Reading the interface of a minibinder for a 5'-deoxynucleotidase

The target is a 5'-deoxynucleotidase, or possibly one domain of it: MAPDAPETNDSPKPTSGIISEKDVPSTRWTPESALAELSSPPVPDTDSPLPFFHLLERLKTTKREGWRRFGIVHGESISDHMYRMSILTMMAPSSLSSRINIPHCTKMALIHDMAEALVGDITPVDPISKEEKSRRESETMDYLCTRLLGKFGGGLTGAEIRKVWQEYEDSETLEAKYVHDIDKMELLLQMMEYERGQEGRLDIGEFTWVATKIVLPEIKDWAEQVFEERRQFWKSVGKEPSWGGDRKSVA

The starting design is a 64-residue minibinder: MSMFDYYSTAAEGYRWLMMAKRALEAQLEQGDSPEVRELLAKAEAAIEMYDSGEFTDSDFEDFQ

The two are predicted to dock like this:
Amino acid sequence: MAPDAPETNDSPKPTSGIISEKDVPSTRWTPESALAELSSPPVPDTDSPLPFFHLLERLKTTKREGWRRFGIVHGESISDHMYRMSILTMMAPSSLSSRINIPHCTKMALIHDMAEALVGDITPVDPISKEEKSRRESETMDYLCTRLLGKFGGGLTGAEIRKVWQEYEDSETLEAKYVHDIDKMELLLQMMEYERGQEGRLDIGEFTWVATKIVLPEIKDWAEQVFEERRQFWKSVGKEPSWGGDRKSVA
Amino acid sequence: MSMFDYYSTAAEGYRWLMMAKRALEAQLEQGDSPEVRELLAKAEAAIEMYDSGEFTDSDFEDFQ
């Protein structure tokens, strides 16, 4: 069950992407600088996993900022997105599931956005480069996996989490490509659900552009099924929807 | 994955911003909201950064 989390337009300045290489500031964003802004920062370098557990709560309370930028102010959290992705990974058709480690993919879905607990959900509205975003996320994962988990279980749990996160970021294994496609699929489902909930008053069909980035044919097929549902919905409300990418040429 | 990660060029980011702007403008036509106005102002400021060249393909392509 994914609750409607409260509006979080209290942009956590230390976790937002306000700095780019072109706007060179005197002070770099670091995981430590973001943590210093918290009223109860986690205590690092202990053998307890509790500081890590408490930090994970931020995934439950941090909104997917991309939706908020479209005026969807009571939208899903980071963890809501990751949870549904993890379930979707279990649903691979046999043509794909026979070739990949599904439990590993489920784990990867639950890990892949974990750095957003500190970095937040950076959007094109935020004036930072993708290089700076990647640095923030990589350094955050280093912090979580070493400073919060390095003494827990001999450091093995933190090392495994870091490795799985990196596998997703590298996007080289079939498992990582599958989870990347599941991420896009989850977004398309959410787009459709927000549009239905607004009963024709909200058209965010430019998000269908994301389907052009899906690489696995099994997931392209699921996306096409969402698009058929979308066509039927907009027909039922008597309006012509927008479409991203090549889909505009059909409308 | 951050929604930013889907967008690999400045042109793609600009398209996203224009979509956000249109969605917010449509909401304001249906009723005034200070919250929606603030979101729109942020989108417009970001669009201006793209139009002035302050945010370019190199800011997106370093992750490729």

The binder's N-terminal loop reaches into a site lined by target residues H112, D113, I122, D183 and L187. Its first helix lies across the target's F70, P124 and V125, its second passes the target's R68 and R69, and its tail runs beside the target's K130. All structures and changes in binding described here are predicted, not measured. Each variant is built on the best design so far, called the working design, and compared with it.

1. Q: What does L24D do to a first-helix position where leucine rests on target F70?

A: It is predicted to be neutral, so L24 stays. The aspartate forms a salt bridge with target R69, while binder W16 also loses its contact with target F70. The new charge pair may roughly offset the lost packing.

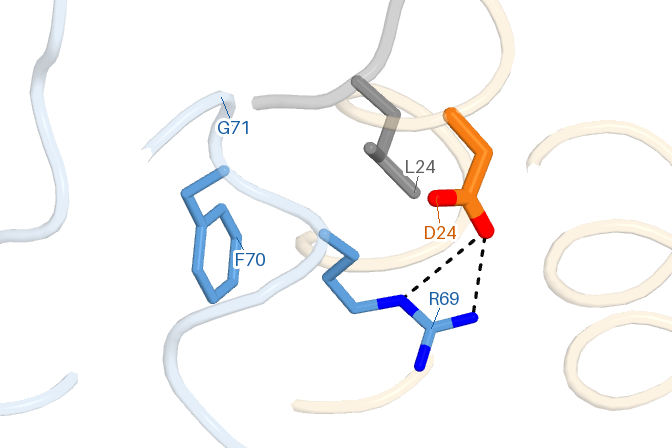
L24D beside target R69, F70 and G71, with the old side chain gray, the new one orange and target residues blue. Throughout, dashed lines are the polar contacts of just the one model drawn; the description keeps to bonds found in a majority of the models.

2. Q: Binder F55, in the loop after the second helix, lies against target P127. How does F55V fare?

A: It ranks higher and becomes the working design. Valine gives up the proline contact and only grazes target K22. A smaller side chain may suit this loop, but the contacts do not explain the gain.

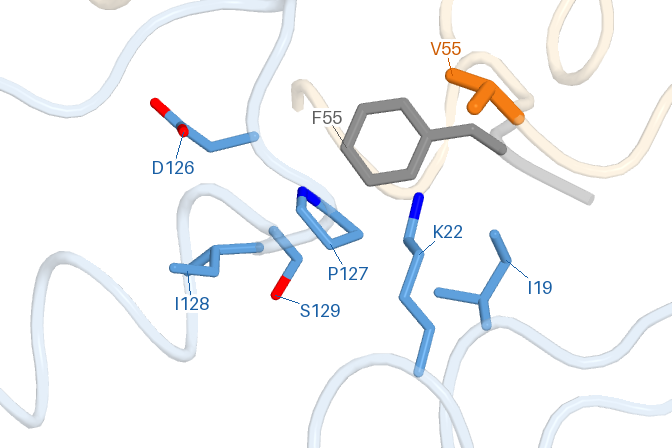
F55V with target K22, D126, P127 and I128.

3. Q: What happens with M3R, which replaces a methionine nestled among target G66, W67, L187 and F207?

A: The variant is predicted to bind more weakly and is set aside. The binder shifts, the arginine only brushes target H180 and D183, and binder S2 and F4 lose contacts with target I122. A charged group probably fits poorly where methionine's flexible, nonpolar chain sits.

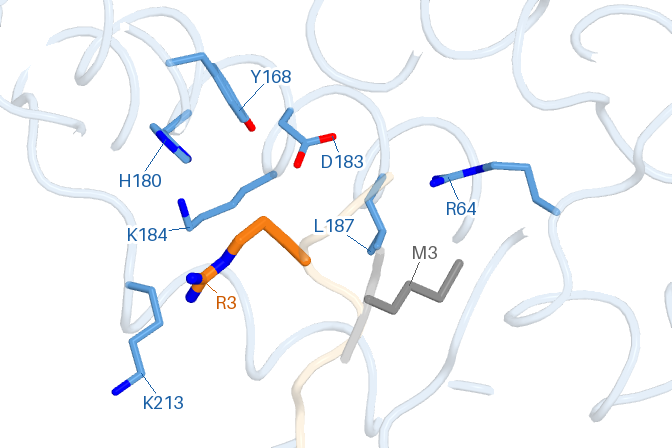
M3R with target H180, D183, K184 and L187.

4. Q: Binder Y6 hydrogen-bonds to target D183 and sits against K184, L187 and V210, while binder L17 covers target P124 and V125. What comes of Y6R+L17I?

A: The pair ranks far lower, and neither mutation is kept. In a shifted pose, R6 lies against target W209 and I17 finds no stable partner. Both the tyrosine's contacts and the leucine's packing are gone, and either loss could account for the drop.

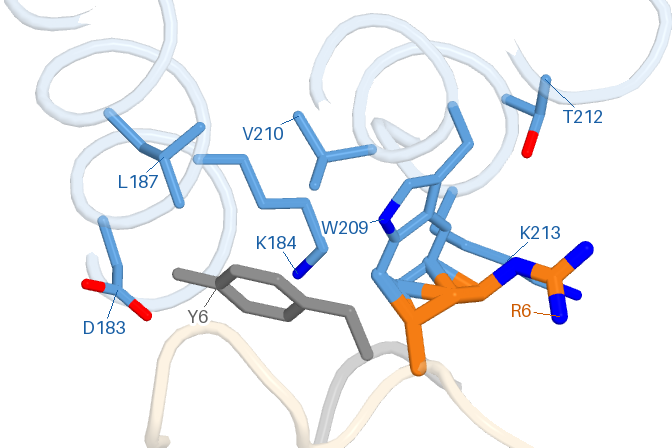
Y6R with target D183, K184, L187, W209 and V210.

5. Q: Y6F+E12K removes the hydroxyl from that same tyrosine and reverses the charge of binder E12, which touches target W209 and pairs with target K213. What is the effect?

A: It is predicted to be strongly deleterious, leaving the working design unchanged. The binder moves, F6 ends up at target P127, and K12 makes no lasting contact. Phenylalanine cannot supply the hydrogen bond to target D183, and lysine may repel target K213, but this variant cannot separate the two effects.

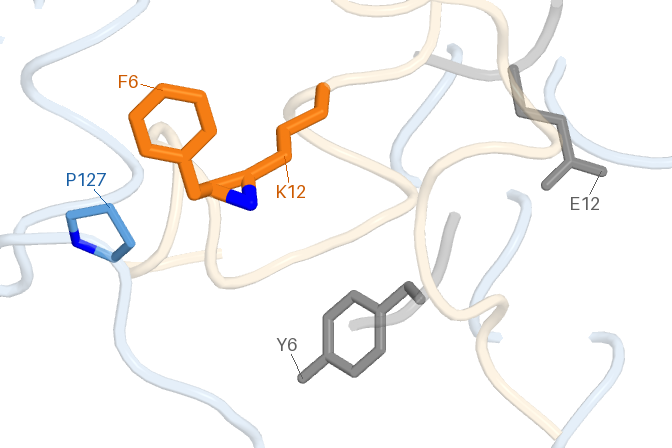
Y6F+E12K near target P127, with the old binder laid onto the new pose.

6. Q: Binder D5 forms a salt bridge with target K133 and a backbone hydrogen bond to target K130, while binder V55 just reaches target K22. Where does D5E+V55Y rank?

A: Far lower, and it is dropped. The prediction cannot place this binder reliably, so there are no new contacts to interpret. The longer acid might disturb the N-terminal loop, or the return of a ring at position 55 might be unfavorable.

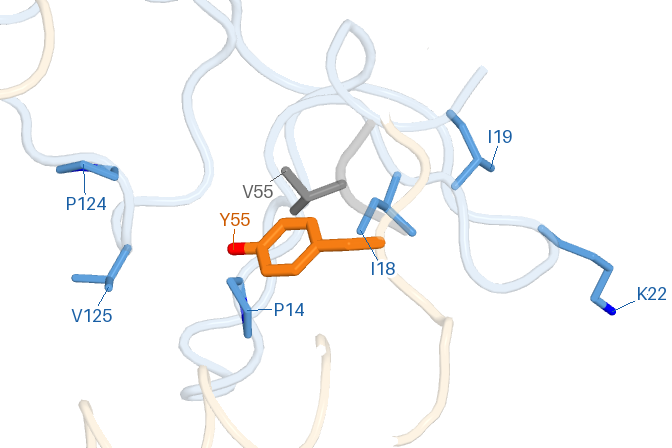
V55Y with target I18, I19, K22, P124 and V125.

7. Q: Binder S2 hydrogen-bonds to target D121 and the backbone of target I122. What does S2K bring?

A: Binding is predicted to be much weaker, so serine stays. The lysine forms salt bridges with target E137 and E169, but the pose changes, breaking the hydrogen bonds from binder M1 to target H112 and from binder Y6 to target D183. Accommodating the long side chain seems to unseat the loop, at a cost the salt bridges do not cover.

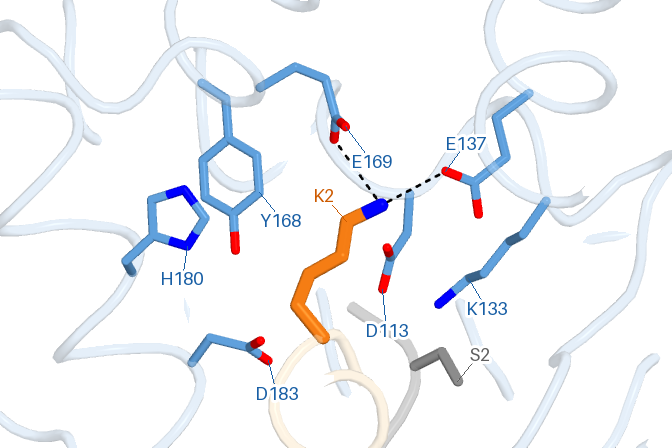
S2K with target D113, E137, E169 and D183.

8. Q: The ring of binder F4 contacts target I122, T123, P124 and K130. How does F4I compare?

A: This variant is predicted to bind much more tightly and becomes the working design. Isoleucine fits against target I122, T123, K130 and K133, and its backbone hydrogen-bonds to that of I122. Binder M1 also gains packing against target D183 and K184. The compact, branched side chain may let the loop settle better while still supplying nonpolar surface.

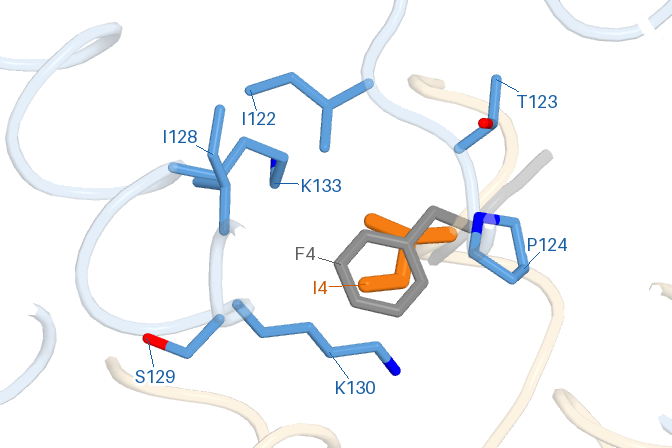
F4I with target I122, T123, P124, K130 and K133.

9. Q: In the binder's tail, D59 pairs with target K22, touches target S129 and shares a backbone hydrogen bond with target K130. What does D59E change?

A: The mutation is predicted to be deleterious and is not kept. Glutamate holds no consistent contact, the binder shifts, and its S2 loses hydrogen bonds to target E116. Since the charge is the same, the extra methylene is the likely problem.

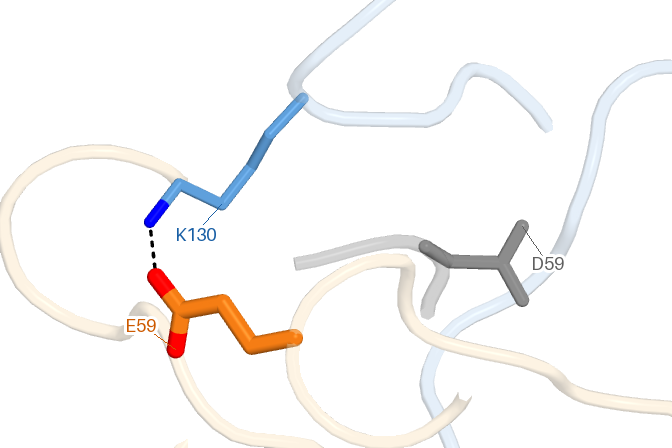
D59E near target K130, with the old binder superimposed on the new pose.

10. Q: The binder's C-terminal Q64 lightly contacts target E169 and D170. What follows from Q64R?

A: Predicted binding is about the same, and the working design stands. Arginine lies against target D170 without forming a salt bridge. A positive charge suits these acidic neighbors in principle, but a chain end may be too mobile to gain much.

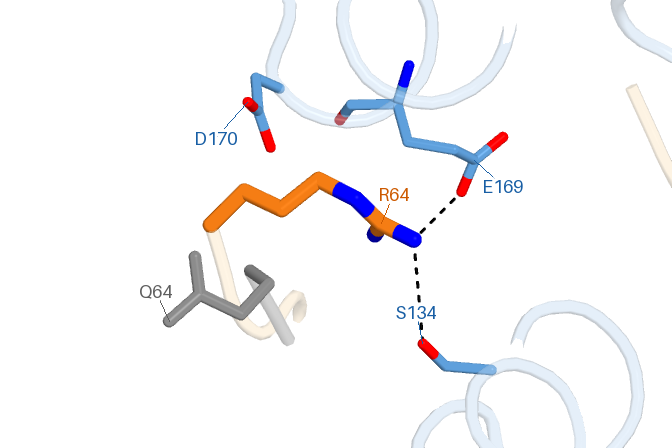
Q64R with target S134, E169 and D170.

11. Q: How about E61D, which shortens a binder side chain that only skims target K130?

A: It ranks about level and is not carried forward. Aspartate makes only glancing contact with target K130 and E131. Unlike binder position 59, this one probably has little interface geometry to disturb.

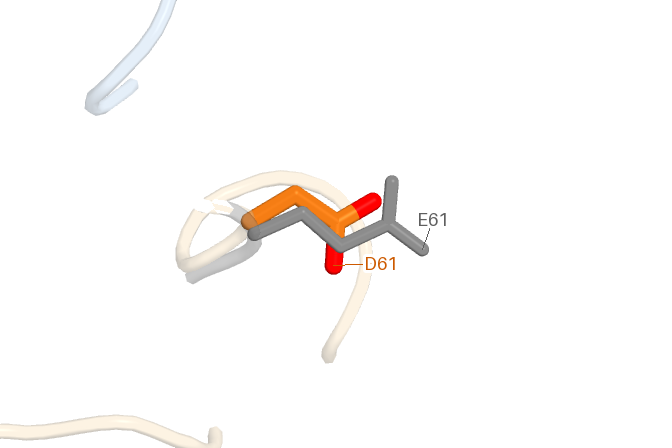
E61D, with no target residue close enough to be drawn.

12. Q: Binder I4 sits among target I122, T123, K130 and K133, with a backbone hydrogen bond to I122. What does I4S do?

A: It is predicted to bind far more weakly, so isoleucine remains. Serine keeps that backbone bond but loses the packing against both target lysines, and binder S2 loses hydrogen bonds to target E116 and E137. Taken with the phenylalanine result, this suggests that the position needs nonpolar bulk of moderate size, and that the backbone bond alone is not enough.

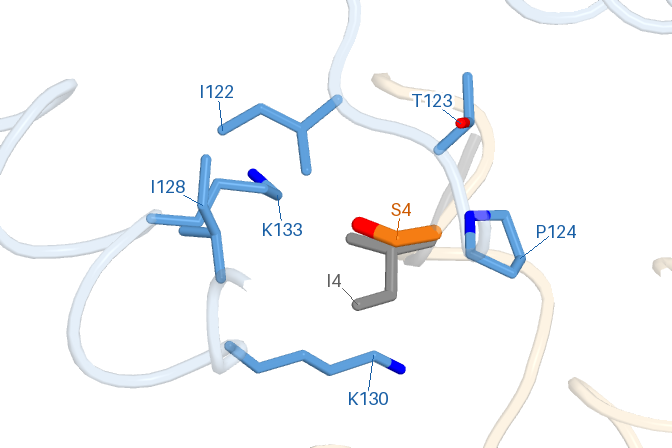
I4S with target I122, T123, K130 and K133.

13. Q: On the binder's second helix, K42 sits just within reach of target R69 and V125. What is the result of K42E?

A: The mutation is predicted to be beneficial and joins the working design. Glutamate forms a salt bridge with target R69, and binder Y7 gains a hydrogen bond to target E206. Replacing a like charge beside the arginine with an opposite one probably turns repulsion into attraction, with little packing to lose at this position.

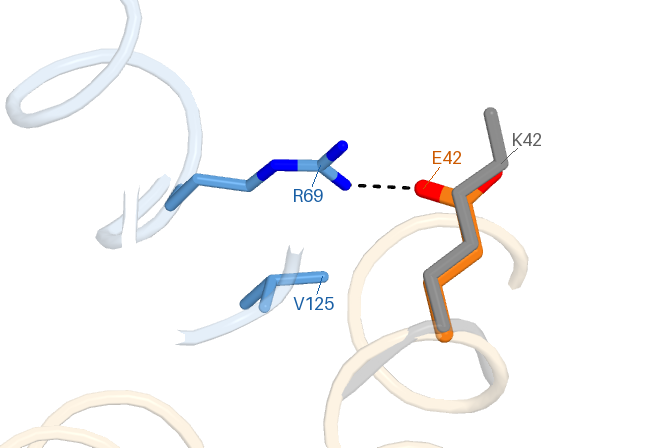
K42E with target R69 and V125.

14. Q: Binder S8 hydrogen-bonds to target K213. How does S8D rank?

A: About the same, so S8 is retained. Aspartate forms salt bridges with target K130 and K213, while binder Y7 loses its hydrogen bond to target E206. The charge pairs may do no more than repay that loss and the cost of stripping water from a carboxylate.

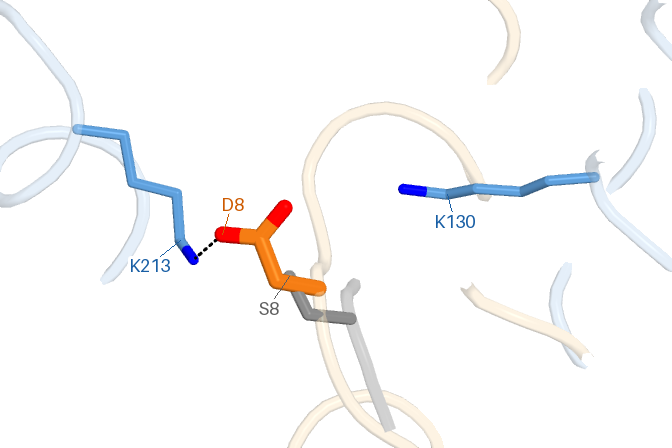
S8D with target K130 and K213.

15. Q: Binder M19 leans on target F70 and E206, and binder Q64 makes slight contact with target D170. What happens with M19S+Q64R?

A: The variant is predicted to bind more tightly, and both mutations are kept. Serine still contacts target F70 and E206, and the arginine now forms a salt bridge with target D170. Q64R alone is neutral in variant 10, which hints at a role for M19S. That variant lacks K42E, however, and M19S is never tested alone, so the credit stays with the pair.

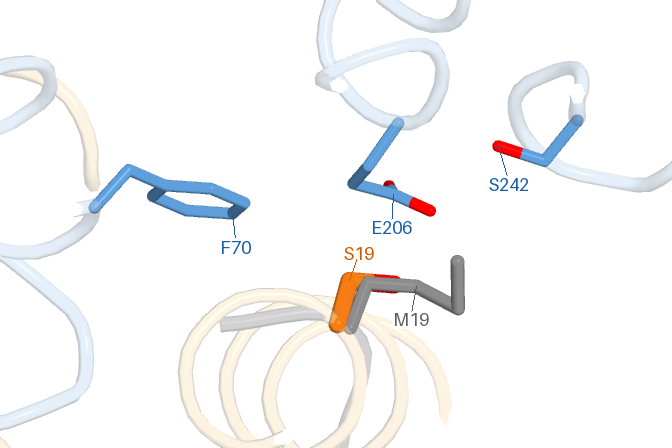
M19S with target F70, E206 and S242.

The best design overall carries F4I+M19S+K42E+F55V+Q64R and ranks far higher than the start, with a confidently predicted interface: MSMIDYYSTAAEGYRWLMSAKRALEAQLEQGDSPEVRELLAEAEAAIEMYDSGEVTDSDFEDFR

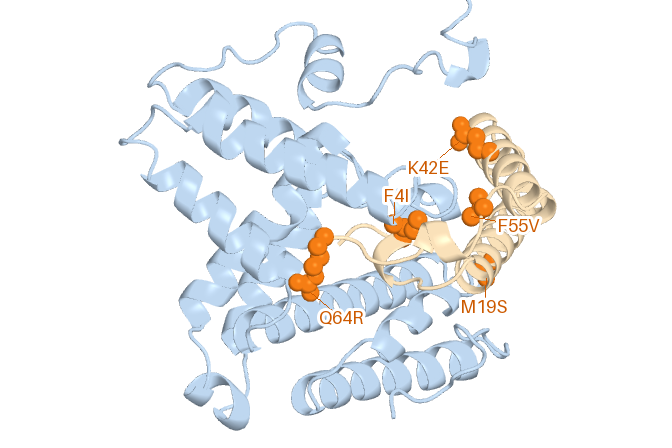
The whole final complex, with the target pale blue, the binder pale orange and side chains that differ from the start shown as orange spheres.

What does this target want from a binder? The predictions chiefly favor a closely fitted N-terminal loop. The backbone of binder M1 bonds to target R64, H112 and D113. After it, the binder does best with a small polar residue at position 2, a nonpolar methionine at 3 and a medium, branched hydrophobe at 4. Binder D5 pairs with target K133, and binder Y6 bonds to target D183. Both look worth preserving, as do binder E12 and L17, although these are changed only in paired mutations.

Beyond the loop, binder W16, L17, A20 and L24 cover the nonpolar patch formed by target F70, P124 and V125. The predictions favor an acid at binder position 42 facing target R69, valine over phenylalanine at 55, the shorter aspartate at 59, and serine at 19 together with arginine at 64. They disfavor long, positive side chains at binder positions 2 and 3, and either phenylalanine's bulk or serine's small polar group at 4. An added salt bridge is no guarantee of tighter predicted binding, especially when it comes with a displaced N-terminal loop.